Q: The target is the DUF4325 domain-containing protein from Photobacterium galatheae: MICFNEPIEITKKFNGLSTREGGAEARKYLLNCLNTENNIIIDLGNINLSPSFADECIGRLVEAIGLDQFRARVKLVNVSVSSRTLLKLVIYQRAKLTS

The starting nanobody, numbered sequentially like the target, is: QVQLVESGGGSVQAGGSLRLSCAASGYIDRGQNIGWFRQAPGKEREGVAALLDGGIFRYYADSVKGRFTVSLDNAKNTVYLQMNSLKPEDTALYYCAASDDGIIILNDPDEMDYWGQGTQVTVSA

Predicted complex (target, then binder):
């Protein structure tokens, strides 16, 4: 599993990009990367993400490690314009729940 | 007061090279989140390359990987963008940008707190 210095092409690694199950699977993969690397970059492929996938993959990742750790260790790239708003929403909502 | 001043833009033929500089006064000892964006006519501003978290993260857009290199000279408070093997598609206004806070979405210009005025790069066929 190669997680360091190269963006993780999450949209190419997982087929369930519109489902809760796909989002949860992707999140487990990302958490494993964070167990072995201090920092990761996630490539979202410039596709429009569903709310379910965005929340299960990224929102719940924020919930699992906290906003401070998320800001310090996780970067997102190739985020479509519509997905930027969605991701900011799920990140902020999950961060509020953990405070 | 943070000021970002770009230089080094110009016209070059395809296959050529240019080096852009971003002098970052007043940004010393901050989060070291600084990078390059570009905007071609009729297109949205896009992230090109960045040094984040004091250089721990290095980011390159797919369109420039292997051709562009971002670097930092701490003594001069200057970030460089070395652009090799230039293509007409690289023609754009190039901006230096920086943030006081950790950046989450690297290709989102709204994450940046400070912007330079830009330097034009024109690559002819």

A: Every structure and binding outcome discussed here comes from prediction, and none has been measured.

Q: What happens in the mutant with R30S and Y59F?

A: Predicted affinity decreases, so the starting design stays. Binder position 30, in CDR1, has no lasting contact with the target as either arginine or serine. In CDR2, F59 rests against target V77 just as Y59 does. The contacts do not explain the loss.

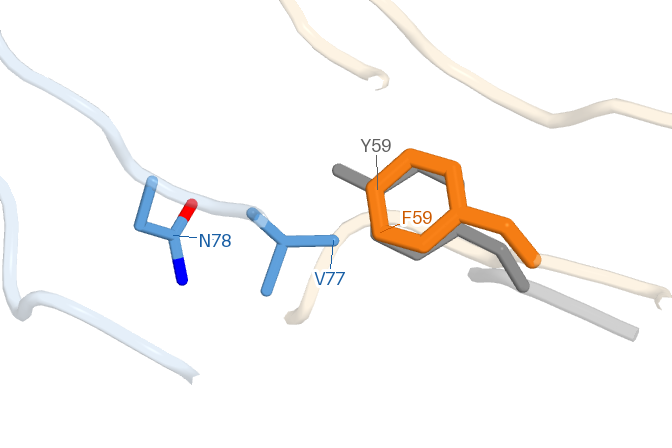
Y59F near target V77 and N78, with the old side chain gray, the new one orange and target residues blue. In every panel, a dashed line is a polar contact in that particular model; a bond that most other predictions lack is treated as absent in the text.

Q: What about G102N with D108N, both in CDR3?

A: The calculation strongly disfavors the pair and finds no reliable placement for the nanobody. Binder G102 only grazes target R71, but D108 forms salt bridges with R84 and K88 on a target helix. Removing that negative charge is a plausible cause, though replacing a flexible glycine could also matter.

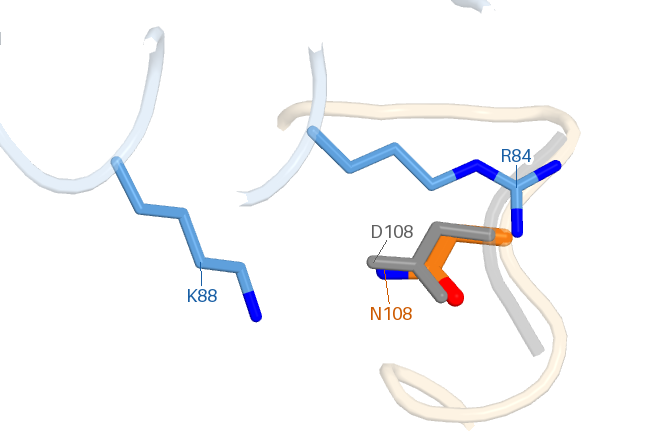
D108N beside target R84 and K88.

Q: How do I105R and L106M fare together?

A: They are predicted to impair binding severely, leaving no dependable model of the complex. Binder I105 nestles among target L76, V79, R84 and K88, while L106 lies against K75 and V77 and hydrogen bonds with L76, backbone to backbone. Arginine would bring positive charge into a partly nonpolar site flanked by basic residues, although methionine may share the blame.

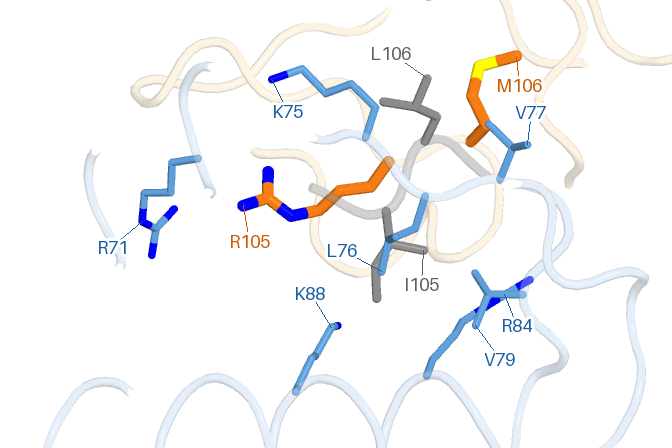
I105R and L106M, overlaid on the earlier pose, near target K75, L76, V77, V79, R84 and K88.

Q: And D108L by itself?

A: Predicted affinity falls sharply, and the binding geometry becomes uncertain. Leucine cannot replace the aspartate's salt bridges to target R84 and K88. With only this residue changed, the result suggests that the basic patch needs an acidic partner.

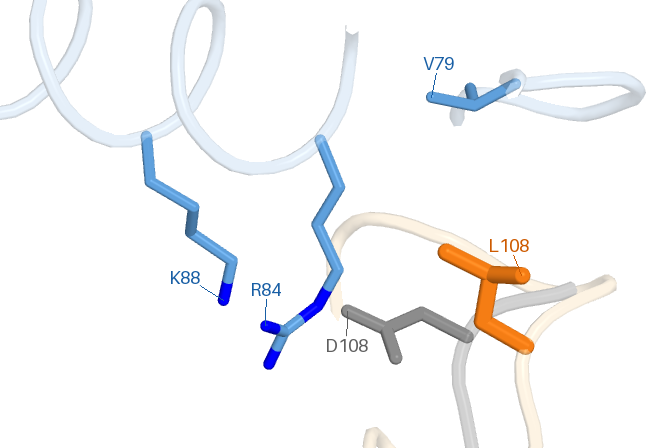
D108L near target V79, R84 and K88.

Q: What does N107Y do in the same loop?

A: It is expected to reduce affinity greatly, with no convincing bound arrangement. Binder N107 sits against target N78, hydrogen bonds to the backbone of V79 and uses its own backbone to bond with R84. A tyrosine ring may be too bulky for this spot.

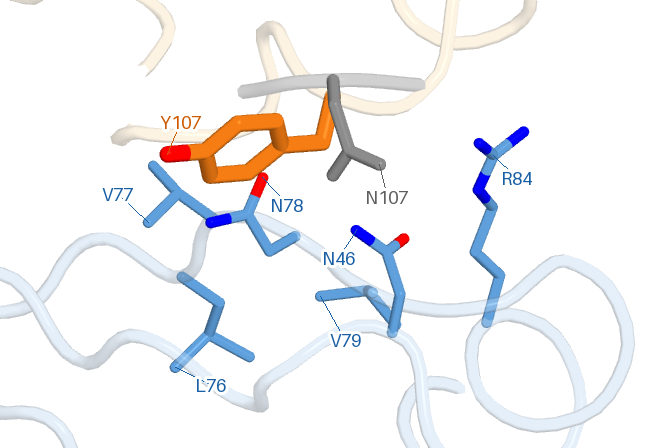
N107Y, superimposed on the earlier pose, near target N78, V79 and R84.

Q: Suppose Y59F is combined with N107G.

A: The modelled interaction gets stronger, making this the best design so far. Binder F59 has no steady hold on target V77 here, and G107 gives up the asparagine's contacts apart from a brush with R84. However, binder D110 gains a salt bridge with target K88. Glycine may let CDR3 settle differently against the helix, but neither substitution is tested alone.

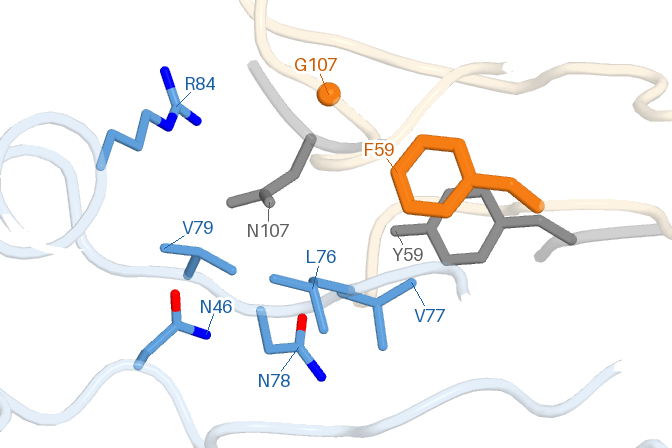
N107G and Y59F, with target V77, N78, V79 and R84 among the residues drawn.

Q: What follows from adding L106I?

A: Predicted affinity increases, and the substitution is kept. Like leucine, binder I106 lies against target K75 and V77 and pairs its backbone with L76. The contacts reveal no reason for the gain, though a beta-branched side chain may suit the extended backbone needed alongside a target strand.

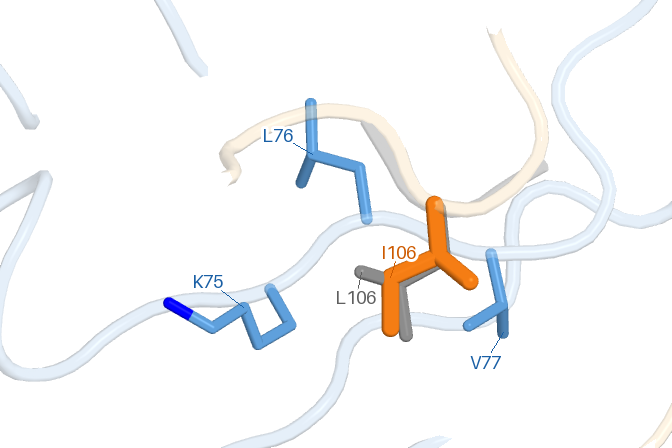
L106I beside target K75, L76 and V77.

Q: How about I56R in CDR2 with I103A in CDR3?

A: This pair is favored by the calculation, and both carry forward. Binder I56 only skims target N39, whereas R56 hydrogen bonds to the backbone of F4. A103 retains the backbone bond to K75, so that contact needs no large side chain.

The nanobody also shifts. Its F57 leaves target N39 and K75 and picks up P7, and its D53 loses a salt bridge with K75. Binder D101 and G107 gain backbone hydrogen bonds to K75 and R84, respectively. The benefit may come from this reseating, which cannot be assigned to either substitution alone.

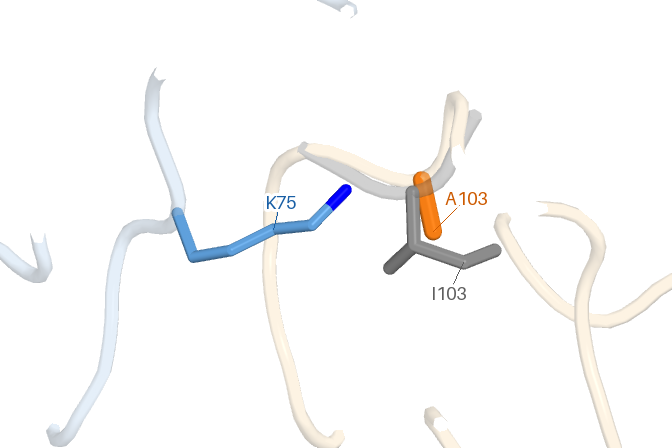
I103A next to target K75.

Q: What is the effect of L52V in CDR2?

A: The modelled interaction weakens relative to the best design so far, so leucine stays. Binder L52 presses against target I41 and K75, which the shorter valine scarcely reaches. Binder D108 picks up a salt bridge with R84, but that apparently does not offset the looser fit.

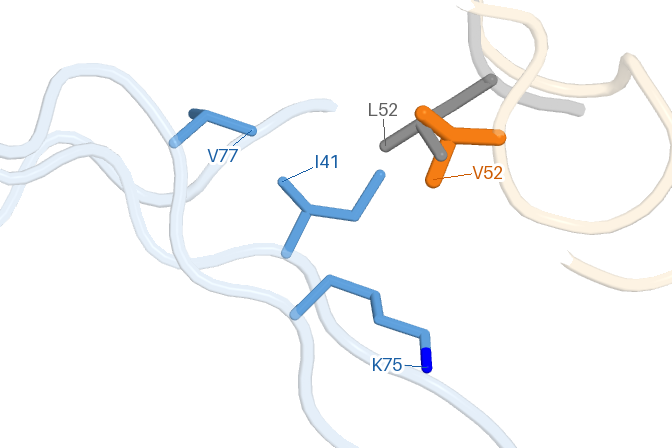
L52V near target I41, K75 and V77.

Q: And the charge reversal D101R?

A: It is predicted to impair binding and is dropped. Binder D101, in CDR3, makes a backbone hydrogen bond to target K75. R101 loses it and has only glancing contact with R71 and K75. Repulsion from those positive residues may disturb the loop.

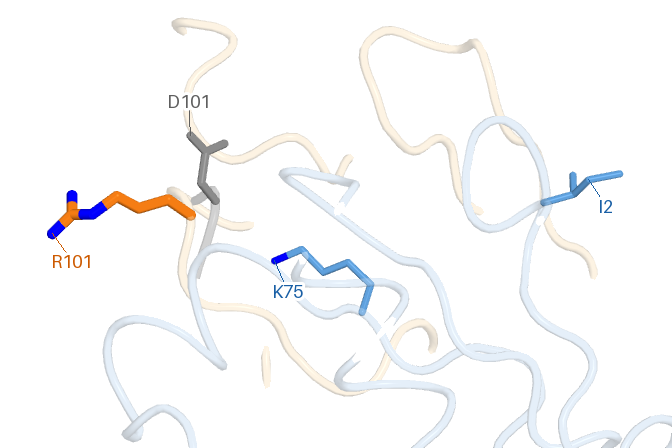
D101R near target I2 and K75.

Q: How does I105Q turn out?

A: The calculation disfavors it heavily and cannot place the nanobody with confidence. Binder I105 fits against target V79, R84 and K88, whose long basic side chains also offer nonpolar stems. Glutamine probably covers that surface poorly, a reading consistent with the earlier mutant containing I105R.

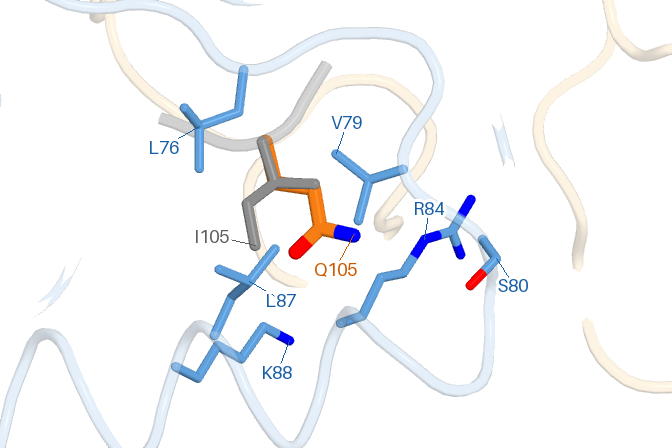
I105Q, laid over the earlier pose, near target L76, V79, R84 and K88.

Q: What about glutamine one position along, I106Q?

A: Predicted affinity decreases steeply. Binder Q106 keeps the backbone bond with target L76 and the contact with V77, but no longer lies against K75. Binder D101 also loses its backbone bond to K75. Backbone pairing seems insufficient without a nonpolar side chain covering this strand.

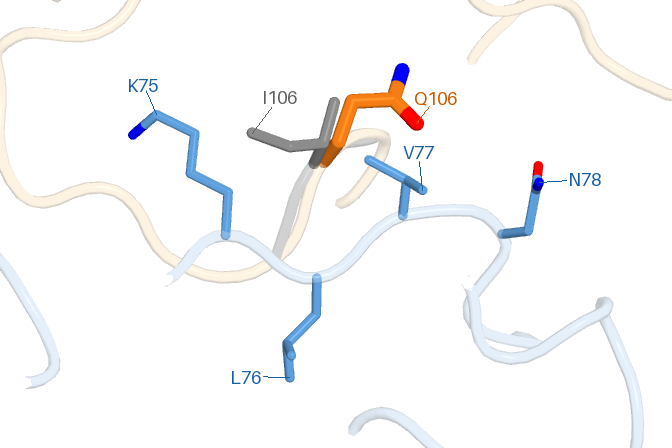
I106Q beside target K75, L76, V77 and N78.

Q: What comes of D53E together with I106P?

A: The modelled interaction becomes much weaker, and the nanobody adopts a different pose. Binder D53 leans on target C3 and F4 and bonds to the F4 backbone, whereas E53 ends up against Y92, with a salt bridge to K88. P106 leaves K75, L76 and V77 for L67, Y92 and L97. Proline lacks a backbone NH and could break the strand pairing, though D53E may contribute too.

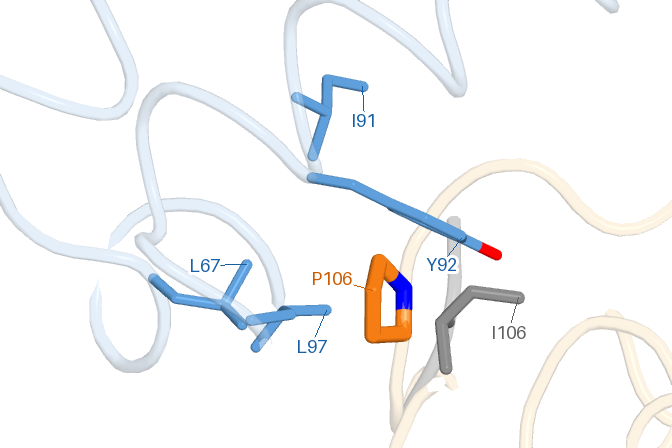
I106P near target L67, I91, Y92 and L97, with the old binder laid onto the new pose.

Q: How does the mutant with F57W and D108E compare?

A: It is expected to reduce affinity, so neither substitution is kept. Binder F57 lies across target F4, N5, E6, P7 and I41. W57 holds the same surface, except that its F4 contact becomes a hydrogen bond to the target backbone. E108 forms salt bridges with both R84 and K88, where D108 now bridges only to K88, but binder I105 loses contact with K88. Either larger side chain might disturb the fit enough to outweigh the new polar bonds.

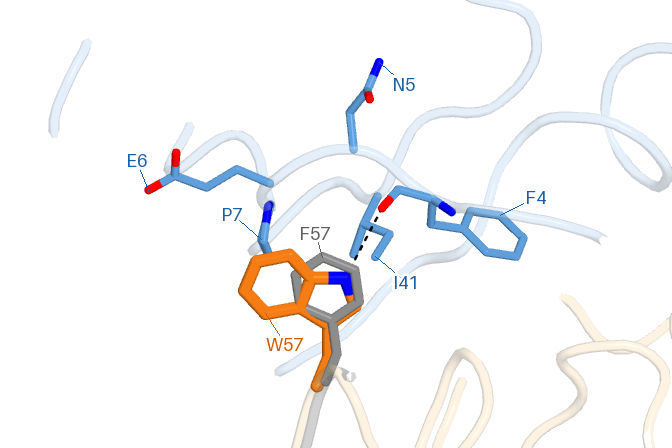
F57W against target F4, N5, E6, P7 and I41.

Q: What does G54R do in CDR2?

A: It is predicted to improve binding and joins the best design so far. Binder G54 has no persistent target contact, while R54 reaches M1, and binder L52 gains contact with target F4. The gain plausibly reflects fuller coverage of the target's N-terminal segment, since R54 shows no salt bridge.

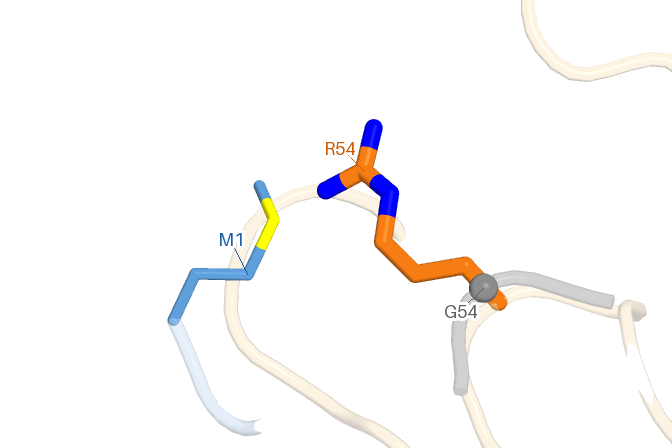
G54R next to target M1.

Q: And F57V?

A: Predicted affinity drops substantially, and phenylalanine stays. Binder F57 spans target F4, E6, P7 and I41, but valine reaches only I41. Binder L52 also loses its hold on F4, I41 and K75, suggesting that the ring supports the surrounding CDR2 contacts as well as its own.

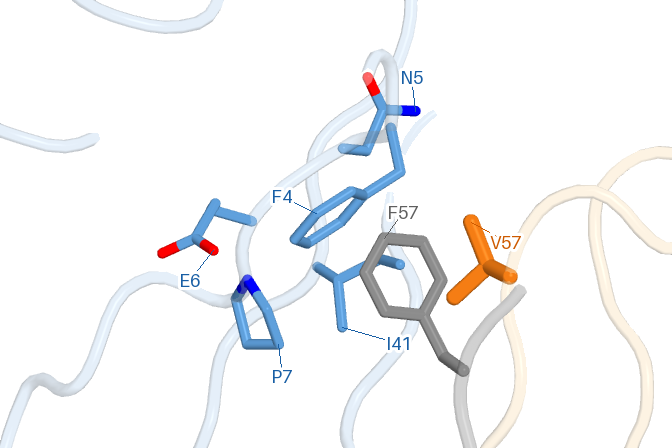
F57V near target F4, N5, E6, P7 and I41.

Q: Which design is best overall?

A: It is the one carrying G54R, I56R, Y59F, I103A, L106I and N107G. The calculation favors it strongly over the start and models its interface with confidence.

Its sequence is: QVQLVESGGGSVQAGGSLRLSCAASGYIDRGQNIGWFRQAPGKEREGVAALLDRGRFRFYADSVKGRFTVSLDNAKNTVYLQMNSLKPEDTALYYCAASDDGAIIIGDPDEMDYWGQGTQVTVSA

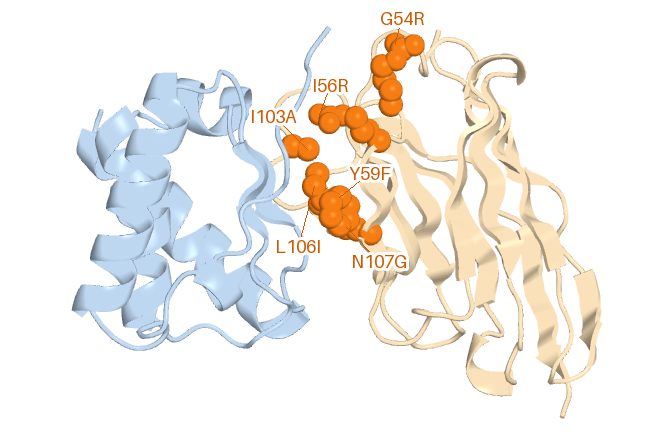
The whole final complex, with the target pale blue, the binder pale orange and side chains that differ from the start as orange spheres.

Q: What does this target want from a binder?

A: The predictions favor a nonpolar CDR3 stretch running along the target strand from K75 to V77. Binder I104 and I106 pair their backbones with L76, with I104 also fitting against F70, R71 and I91, while I105 covers V79 and the helix residues R84 and K88. Isoleucine is preferred to leucine at 106. The best design has small residues at binder positions 103 and 107, and aspartates at 108 and 110 to meet the helix's positive charge.

In CDR2, the predictions favor leucine at 52 and phenylalanine at 57 over the target's F4 and I41 surface. Long side chains extend the interface, with binder R54 reaching M1, and R56 bonding to the F4 backbone and forming a salt bridge with E6.

The calculation argues against glutamine at binder 105 or 106, a bulky ring at 107, loss of the acid at 108, arginine at 101, and shrinking 52 or 57 to valine. Arginine at 105 and proline at 106 also look unfavorable, though each appears only alongside another substitution.